The target was a bacterial protein, the Gifsy-2 prophage ATP-binding sugar transporter-like protein. Its binding site was a largely helical, hydrophobic surface bordered by charged residues and loops.

Target sequence: MADLFDGMKRRMDALIAERFGMKVNINGTDCIVVESDFLAELGPVEGNGKNVVVFSGNVIPRRGDRVVLRGSEFTVTRIRRFNGKPQLTLEENNGGKGA

Starting minibinder, 92 residues: MDEQQRLTLKVFRGMLKYFPGSRSLRETYPTLRLLRARFRRSTDPAEKLADFEIFLAFLEDMVAVKRRMGLGDPRIDRLLARARREFRRAAQ

Modelled complex:
């Protein structure tokens, strides 16, 4: 009986990724993430960073990984779990140097 | 559509209590809560409709699962029917 809901979860993850996901590059690998604006309940963001959740199953992110998001570079400073997925806290590399 | 989403979340929460070992339900419920919060913040009717369609898809899947398990419930069937009607009216 456990996980009779696996098909439902798979469909939900696909719909969420399609609707709200954005393609980012993590250490040269493209993947799909969903931003903190959708996931506001994940807690406060320190500094000029943000939280994202990785919805692509092909990436194993680590602290210090480089992330390119909307043309800006970020560094992964913290990794947690959200709903069985990596939740990354990102801090912008050039937030103090200018855009 | 907001009330239908609220009731849908109650259905999922009840199923989570009924199947406390389901990792998939446990992982689905918080995402639906966040989707509703986004729906409530949005002022764009097309955005709200697309968000509601996702909720409707999940309600349909939950109804199907409950029926396969012999847990059919006329109240949830009525919820689905009303949600479908509201979606059709908004999509005209």
């Amino acid at each position: 009986m456990a996980d009779l809901f696996d098909g439902m979860k798979r469909r939900m993850d696909a719909l969420i990724a399609e609707r709200f996901g954005m393609k980012v590059n993590i250490n040269g690998t493209d993947c799909i993430v969903v931003e903190s604006d959708f996931l506001a309940e994940l807690g406060p963001v320190e500094g000029n960073g943000k939280n994202v959740v990785v919805f692509s199953g092909n990436v194993i992110p680590r602290r210090g990984d480089r992330v390119v998001l909307r043309g800006s570079e970020f560094t992964v400073t913290r990794i947690r779990r959200f709903n069985g997925k990596p939740q990354l806290t990102l801090e912008e590399n050039n937030g103090g140097k200018g855009a | 559509m907001d009330e239908q989403q609220r009731l849908t979340l109650k259905v999922f929460r009840g199923m989570l209590k009924y199947f406390p070992g389901s990792r998939s339900l446990r992982e689905t419920y918080p995402t639906l809560r966040l989707l509703r919060a986004r729906f409530r913040r949005s002022t764009d009717p097309a955005e709200k409709l697309a968000d509601f369609e996702i909720f409707l898809a999940f309600l349909e899947d939950m109804v199907a699962v409950k029926r396969r398990m012999g847990l059919g419930d006329p109240r949830i069937d009525r919820l689905l029917a009303r949600a479908r009607r509201e979606f059709r009216r908004a999509a005209q």

The binder's second and third helices made most of the contacts, covering target Phe5, Met8, Met12, Phe20 and Phe38. All structures and binding effects here were computed, and confirming them would take experiments. Each variant was built from, and compared with, the best design so far, called the incumbent.

The first variant changed Glu27 to Thr and Asp51 to Trp, replacing salt-bridge partners of target Lys9 and Arg19, respectively. The pair was expected to reduce affinity. Thr27 hydrogen-bonded to target Asn83 and Trp51 lay against target Phe20 and Phe38, but these gains apparently did not repay the lost charge pairs.

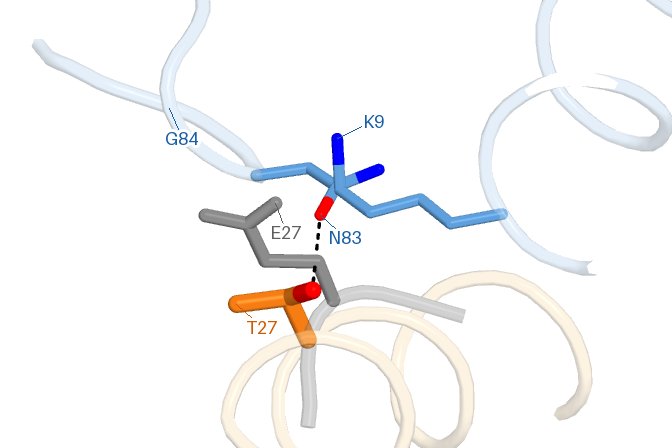
Glu27 to Thr near target Lys9 and Asn83, with the old side chain gray, the new one orange and target residues blue. The close-ups each come from a single predicted structure, whose polar contacts are dashed; the discussion ignores those that don't recur across predictions.

Leu35, which rested on target Phe20 and Phe38 from helix 2, became Ile. Predicted affinity fell. Ile35 traded target Phe38 for Ile16, and binder Thr28 lost target Met12, suggesting that branching nearer the backbone disturbed the fit.

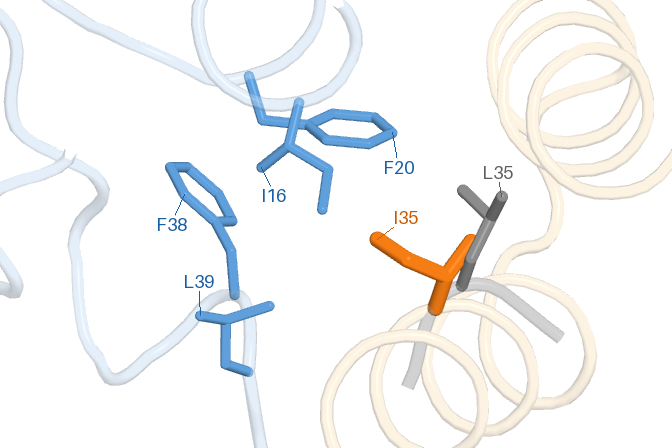
Leu35 to Ile beside target Ile16, Phe20 and Phe38.

Glu27 to Gln and Asp61 to Asn neutralized the acids paired with target Lys9 and Arg11. This was expected to reduce affinity sharply. No reliable binding arrangement emerged, so blaming the lost salt bridges remained an inference.

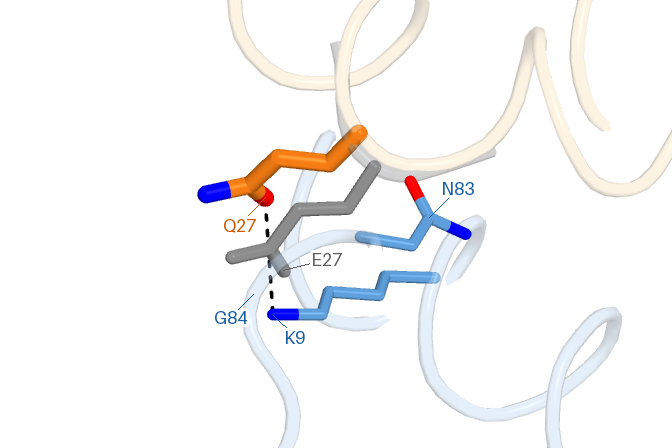
Glu27 to Gln near target Lys9 and Asn83.

In helix 3, Phe58 to Thr and Met69 to Ser shortened side chains touching target Met8 and Met12, and target Leu4, respectively. The combination was expected to enhance affinity and became the incumbent. Thr58 kept both methionine contacts, Ser69 only grazed target Leu4, and binder Ala50 and Glu53 gained target Phe20 and Arg19. Less bulk may have let the helix settle differently, though neither mutation was tested alone.

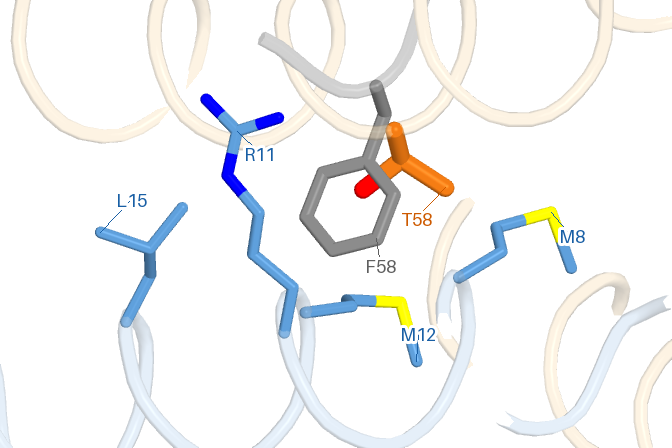
Phe58 to Thr beside target Met8 and Met12.

Next, Pro30 became Asn and Ser69 returned to Met; the old residues had only brushed target Asn83 and Leu4. Predicted affinity rose, and both mutations were carried forward. Asn30 hydrogen-bonded to target Asn83, which proline's side chain could not do, while Met69 again covered target Leu4. Either contact could have contributed.

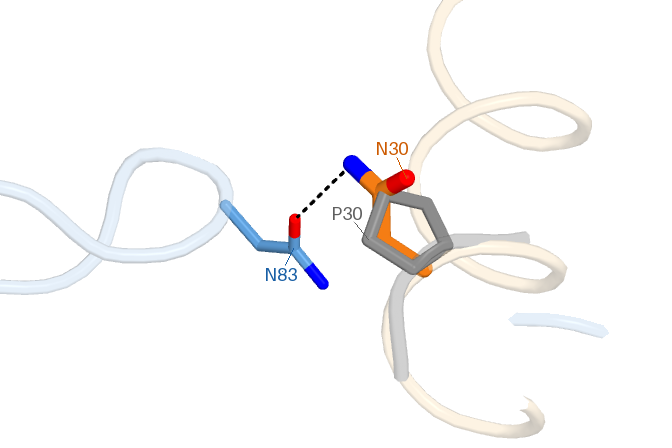
Pro30 to Asn beside target Asn83.

Glu27 to His was combined with Met62 to Trp. The glutamate had engaged target Lys9 and Asn83, and the methionine target Phe5 and Met8. A large reduction in affinity was predicted. His27 hydrogen-bonded to target Asp13 but lacked the salt bridge. The binder shifted, and its Trp62, Met15 and Phe19 all missed target Phe5, perhaps because the indole was too bulky.

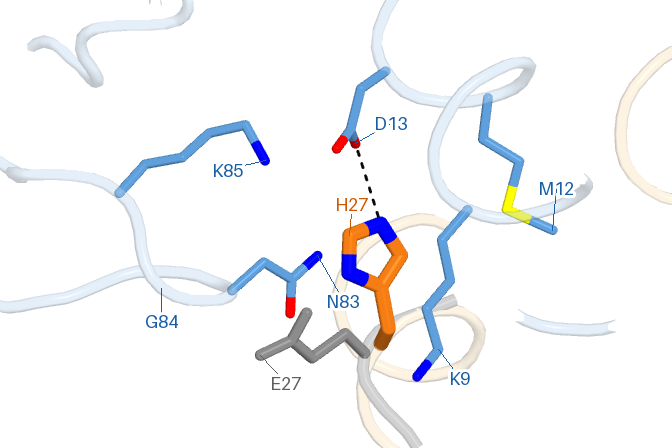
Glu27 to His near target Lys9, Asp13 and Asn83.

Another variant changed Glu27 to Arg, opposite target Lys9, and Thr28 to Ile, against target Met8 and Met12. Expected affinity dropped steeply. Arg27 put a positive charge beside the lysine, plausibly turning attraction into repulsion, and Ile28 no longer touched target Met12.

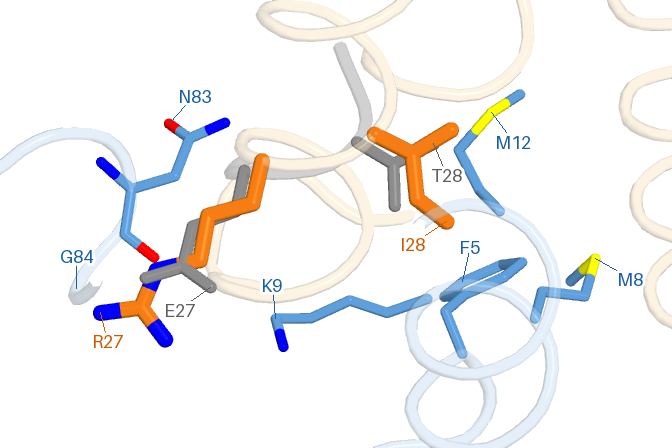
Glu27 to Arg and Thr28 to Ile near target Met8, Lys9 and Met12.

Met69, on target Leu4, became Glu, while Phe87, which had no stable target contact, became Leu. Together they were expected to reduce affinity. Glu69 still reached the leucine, but a carboxylate probably suited that nonpolar neighbor less well. Leu87 stayed off the interface, although an effect on the fold was possible.

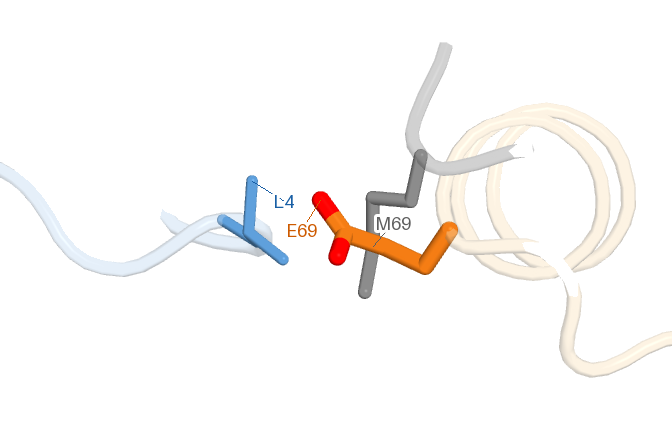
Met69 to Glu beside target Leu4.

Phe19 to Val trimmed a binder loop residue touching target Leu4 and Phe5. Predicted affinity was essentially unchanged, and the incumbent stayed. Val19 retained only the phenylalanine contact, suggesting that reaching the leucine from here mattered little.

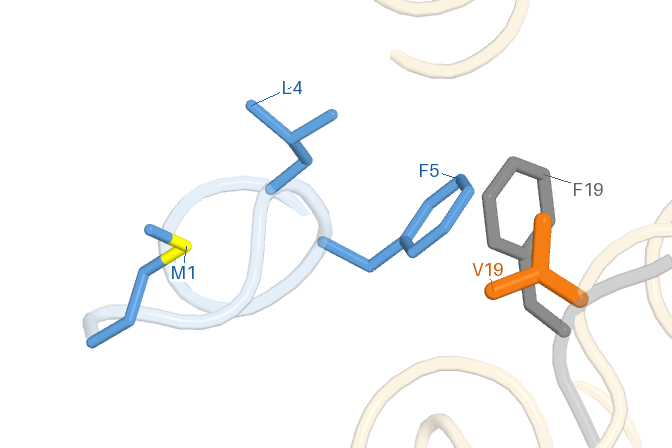
Phe19 to Val near target Leu4 and Phe5.

Arg33 to Phe and Asp61 to Asn replaced the salt-bridge partners of target Glu41 and Arg11. Affinity was expected to stay about level, and neither was kept. Phe33 made no lasting contact, but Asn61 hydrogen-bonded to target Arg11, and new backbone hydrogen bonds to target Asp3 may have compensated. This tolerance cast suspicion on Glu27 to Gln in the earlier pairing with Asn61, although the incumbent had since changed.

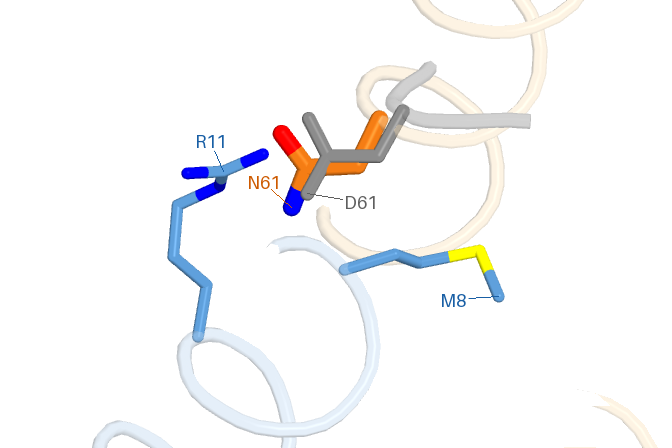
Asp61 to Asn beside target Met8 and Arg11.

Glu47, then without a steady partner, became Asp, and Ile54, nestled against target Leu15, Ile16 and Phe20, became His. The variant was expected to reduce affinity greatly. Asp47 grazed target Arg19, and His54 kept only the leucine contact. A polar ring probably fitted this hydrophobic patch poorly, though Asp47 may have shared the cost.

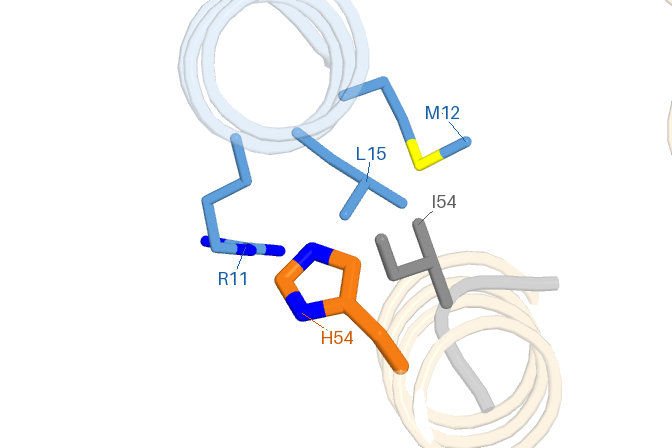
Ile54 to His near target Met12 and Leu15, with the old binder superimposed on the new pose.

Ser24 to Asp and Leu25 to Thr altered two neighbors of target Phe5; the serine had also hydrogen-bonded to target Asp6. Computed affinity declined. Asp24 lost that bond and sat near target Asp3, while binder Phe12, Met15 and Phe19 lost hydrophobic contacts. Charge repulsion and the smaller, more polar Thr25 were both plausible causes.

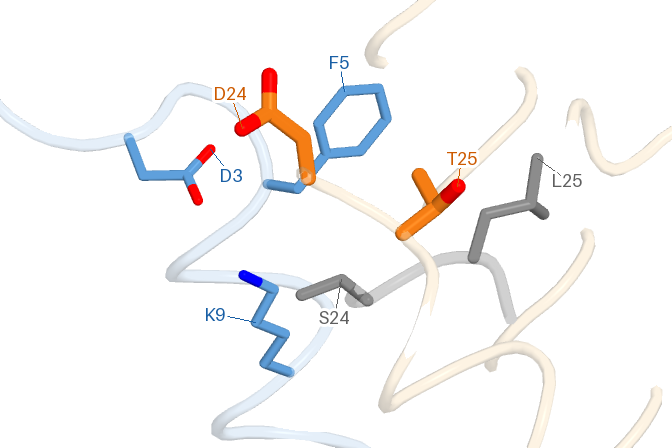
Ser24 to Asp and Leu25 to Thr near target Asp3, Phe5 and Lys9, with the old binder superimposed on the new pose.

Ser24 to Asp was then paired with Asn30 to Phe, replacing hydrogen-bond partners of target Asp6 and Asn83. The predicted loss of affinity was large. The complex could not be modelled with confidence, but giving up both polar contacts may have been responsible.

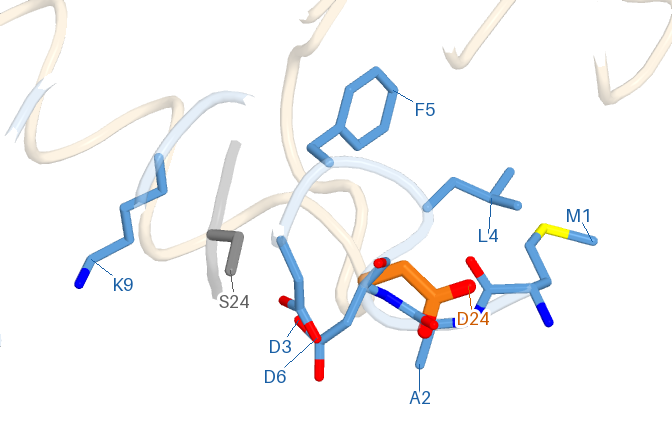
Ser24 to Asp near target Asp3 and Asp6, with the variant superimposed on the incumbent's pose.

Leu35, now touching target Phe38, was changed to Gln. Little change in affinity was expected, so leucine remained. Gln35 met target Ile16 instead, and new helix 3 contacts with target Arg19 and Phe20 may have balanced the exchange.

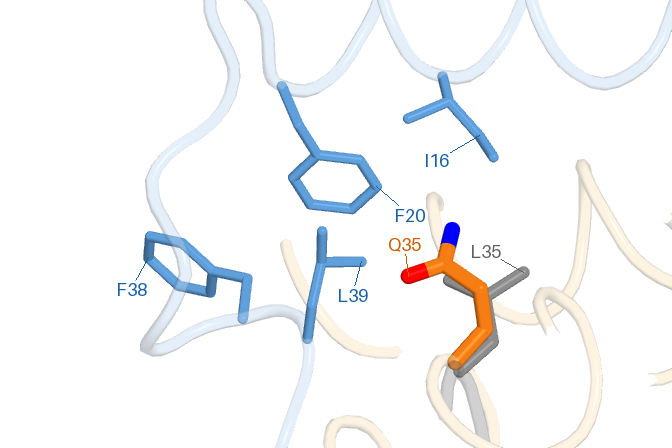
Leu35 to Gln beside target Ile16, Phe20 and Phe38.

Asp51, which in this incumbent only skimmed target Phe20, became Ile. This single mutation was expected to enhance affinity and was adopted. Ile51 packed against target Phe20 and Phe38, so the benefit likely came from replacing an unpaired charge with hydrocarbon beside aromatic rings. Tryptophan had reached the same rings earlier, but in a different background and alongside the loss of Glu27.

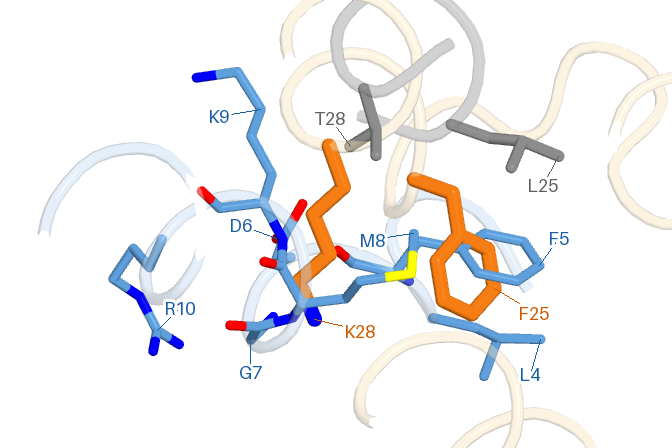
Leu25 to Phe and Thr28 to Lys near target Phe5, Met8 and Lys9.



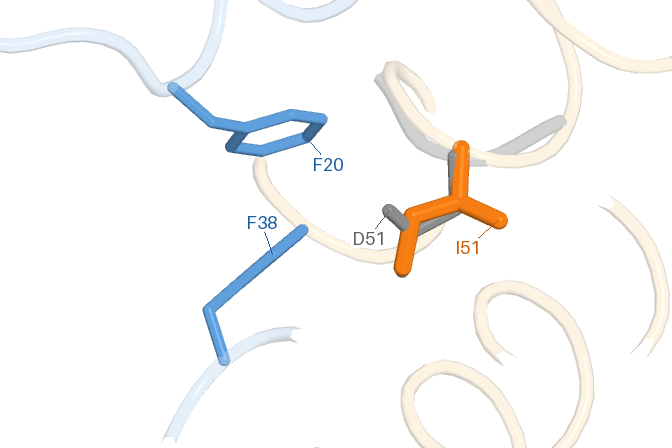
Asp51 to Ile beside target Phe20 and Phe38.

Just before that mutation, Leu25 to Phe and Thr28 to Lys had been tried on the incumbent that still carried Asp51. The leucine had touched target Phe5, and the threonine target Met8 and Met12. That pair was expected to reduce affinity severely. No dependable structure resulted, though a lysine placed between methionines and near target Lys9 was a plausible liability.

With Ile51 in place, Glu47, now resting on target Phe38, was shortened to Asp. Predicted affinity decreased. Asp47 lost that contact and scarcely reached target Phe20. Because the charge was unchanged, side-chain length was the likely cause.

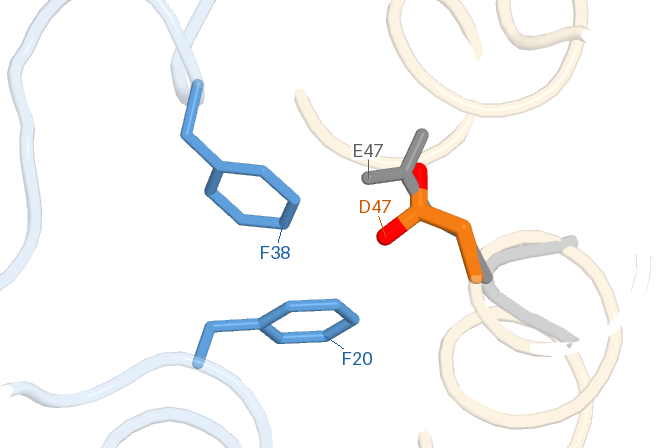
Glu47 to Asp near target Phe20 and Phe38.

Leu25 to Tyr came with Arg41 to Tyr. The leucine had touched target Phe5, while the arginine had contacted target Ala40 and hydrogen-bonded to the backbone of target Asp37. The pair was expected to reduce affinity. Tyr25 kept its partner, but Tyr41 had none, and binder Phe12 and Met15 lost their contacts. Either the missing hydrogen bond or crowding near target Phe5 could have been responsible.

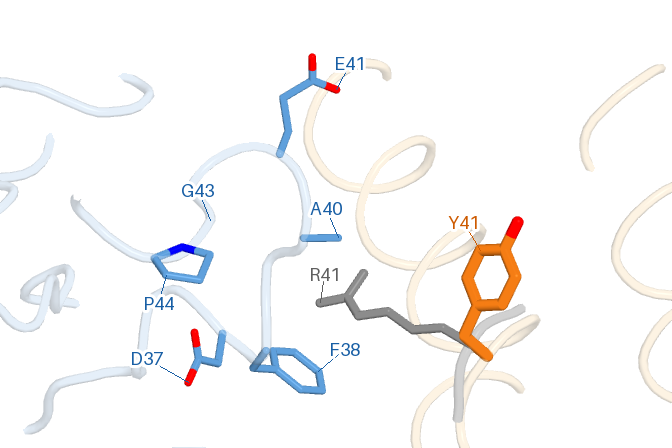
Arg41 to Tyr near target Asp37 and Ala40.

The best design overall therefore carried Pro30 to Asn, Asp51 to Ile and Phe58 to Thr. Its interface was confidently modelled, and its predicted affinity was far above that of the start.

Final sequence: MDEQQRLTLKVFRGMLKYFPGSRSLRETYNTLRLLRARFRRSTDPAEKLAIFEIFLATLEDMVAVKRRMGLGDPRIDRLLARARREFRRAAQ

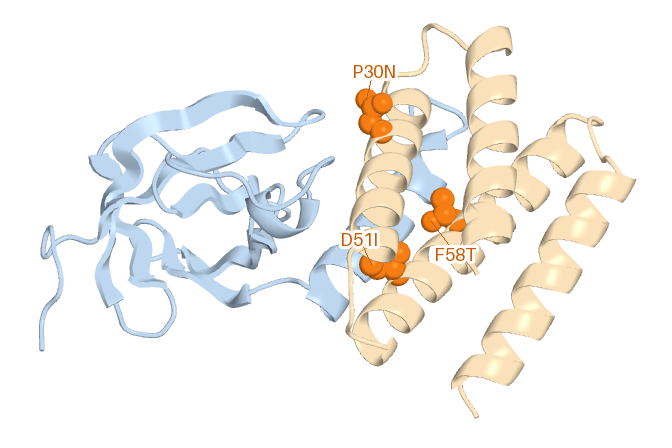
The final complex, with the target pale blue, the binder pale orange and side chains that differ from the start as orange spheres.

The predictions favored broad nonpolar coverage of this target. Binder Met15, Leu25 and Met62 covered target Phe5, Thr28 and Thr58 met target Met8, and Met69 reached target Leu4. Further along, binder Ile51 and Ile54 packed around target Phe20, while position 47 fared better with glutamate's length than with aspartate. At the rim, the favored design matched polar partners: Ser24 with target Asp6, Glu27 with target Lys9, Asn30 with target Asn83, and Arg41 with the backbone of target Asp37. Binder positions 19, 33, 35 and 61 tolerated some substitutions. Mostly on the evidence of paired mutations, the predictions argued against replacing Glu27, or placing an acid at binder position 24 or 69, lysine at 28, histidine at 54 or tryptophan at 62.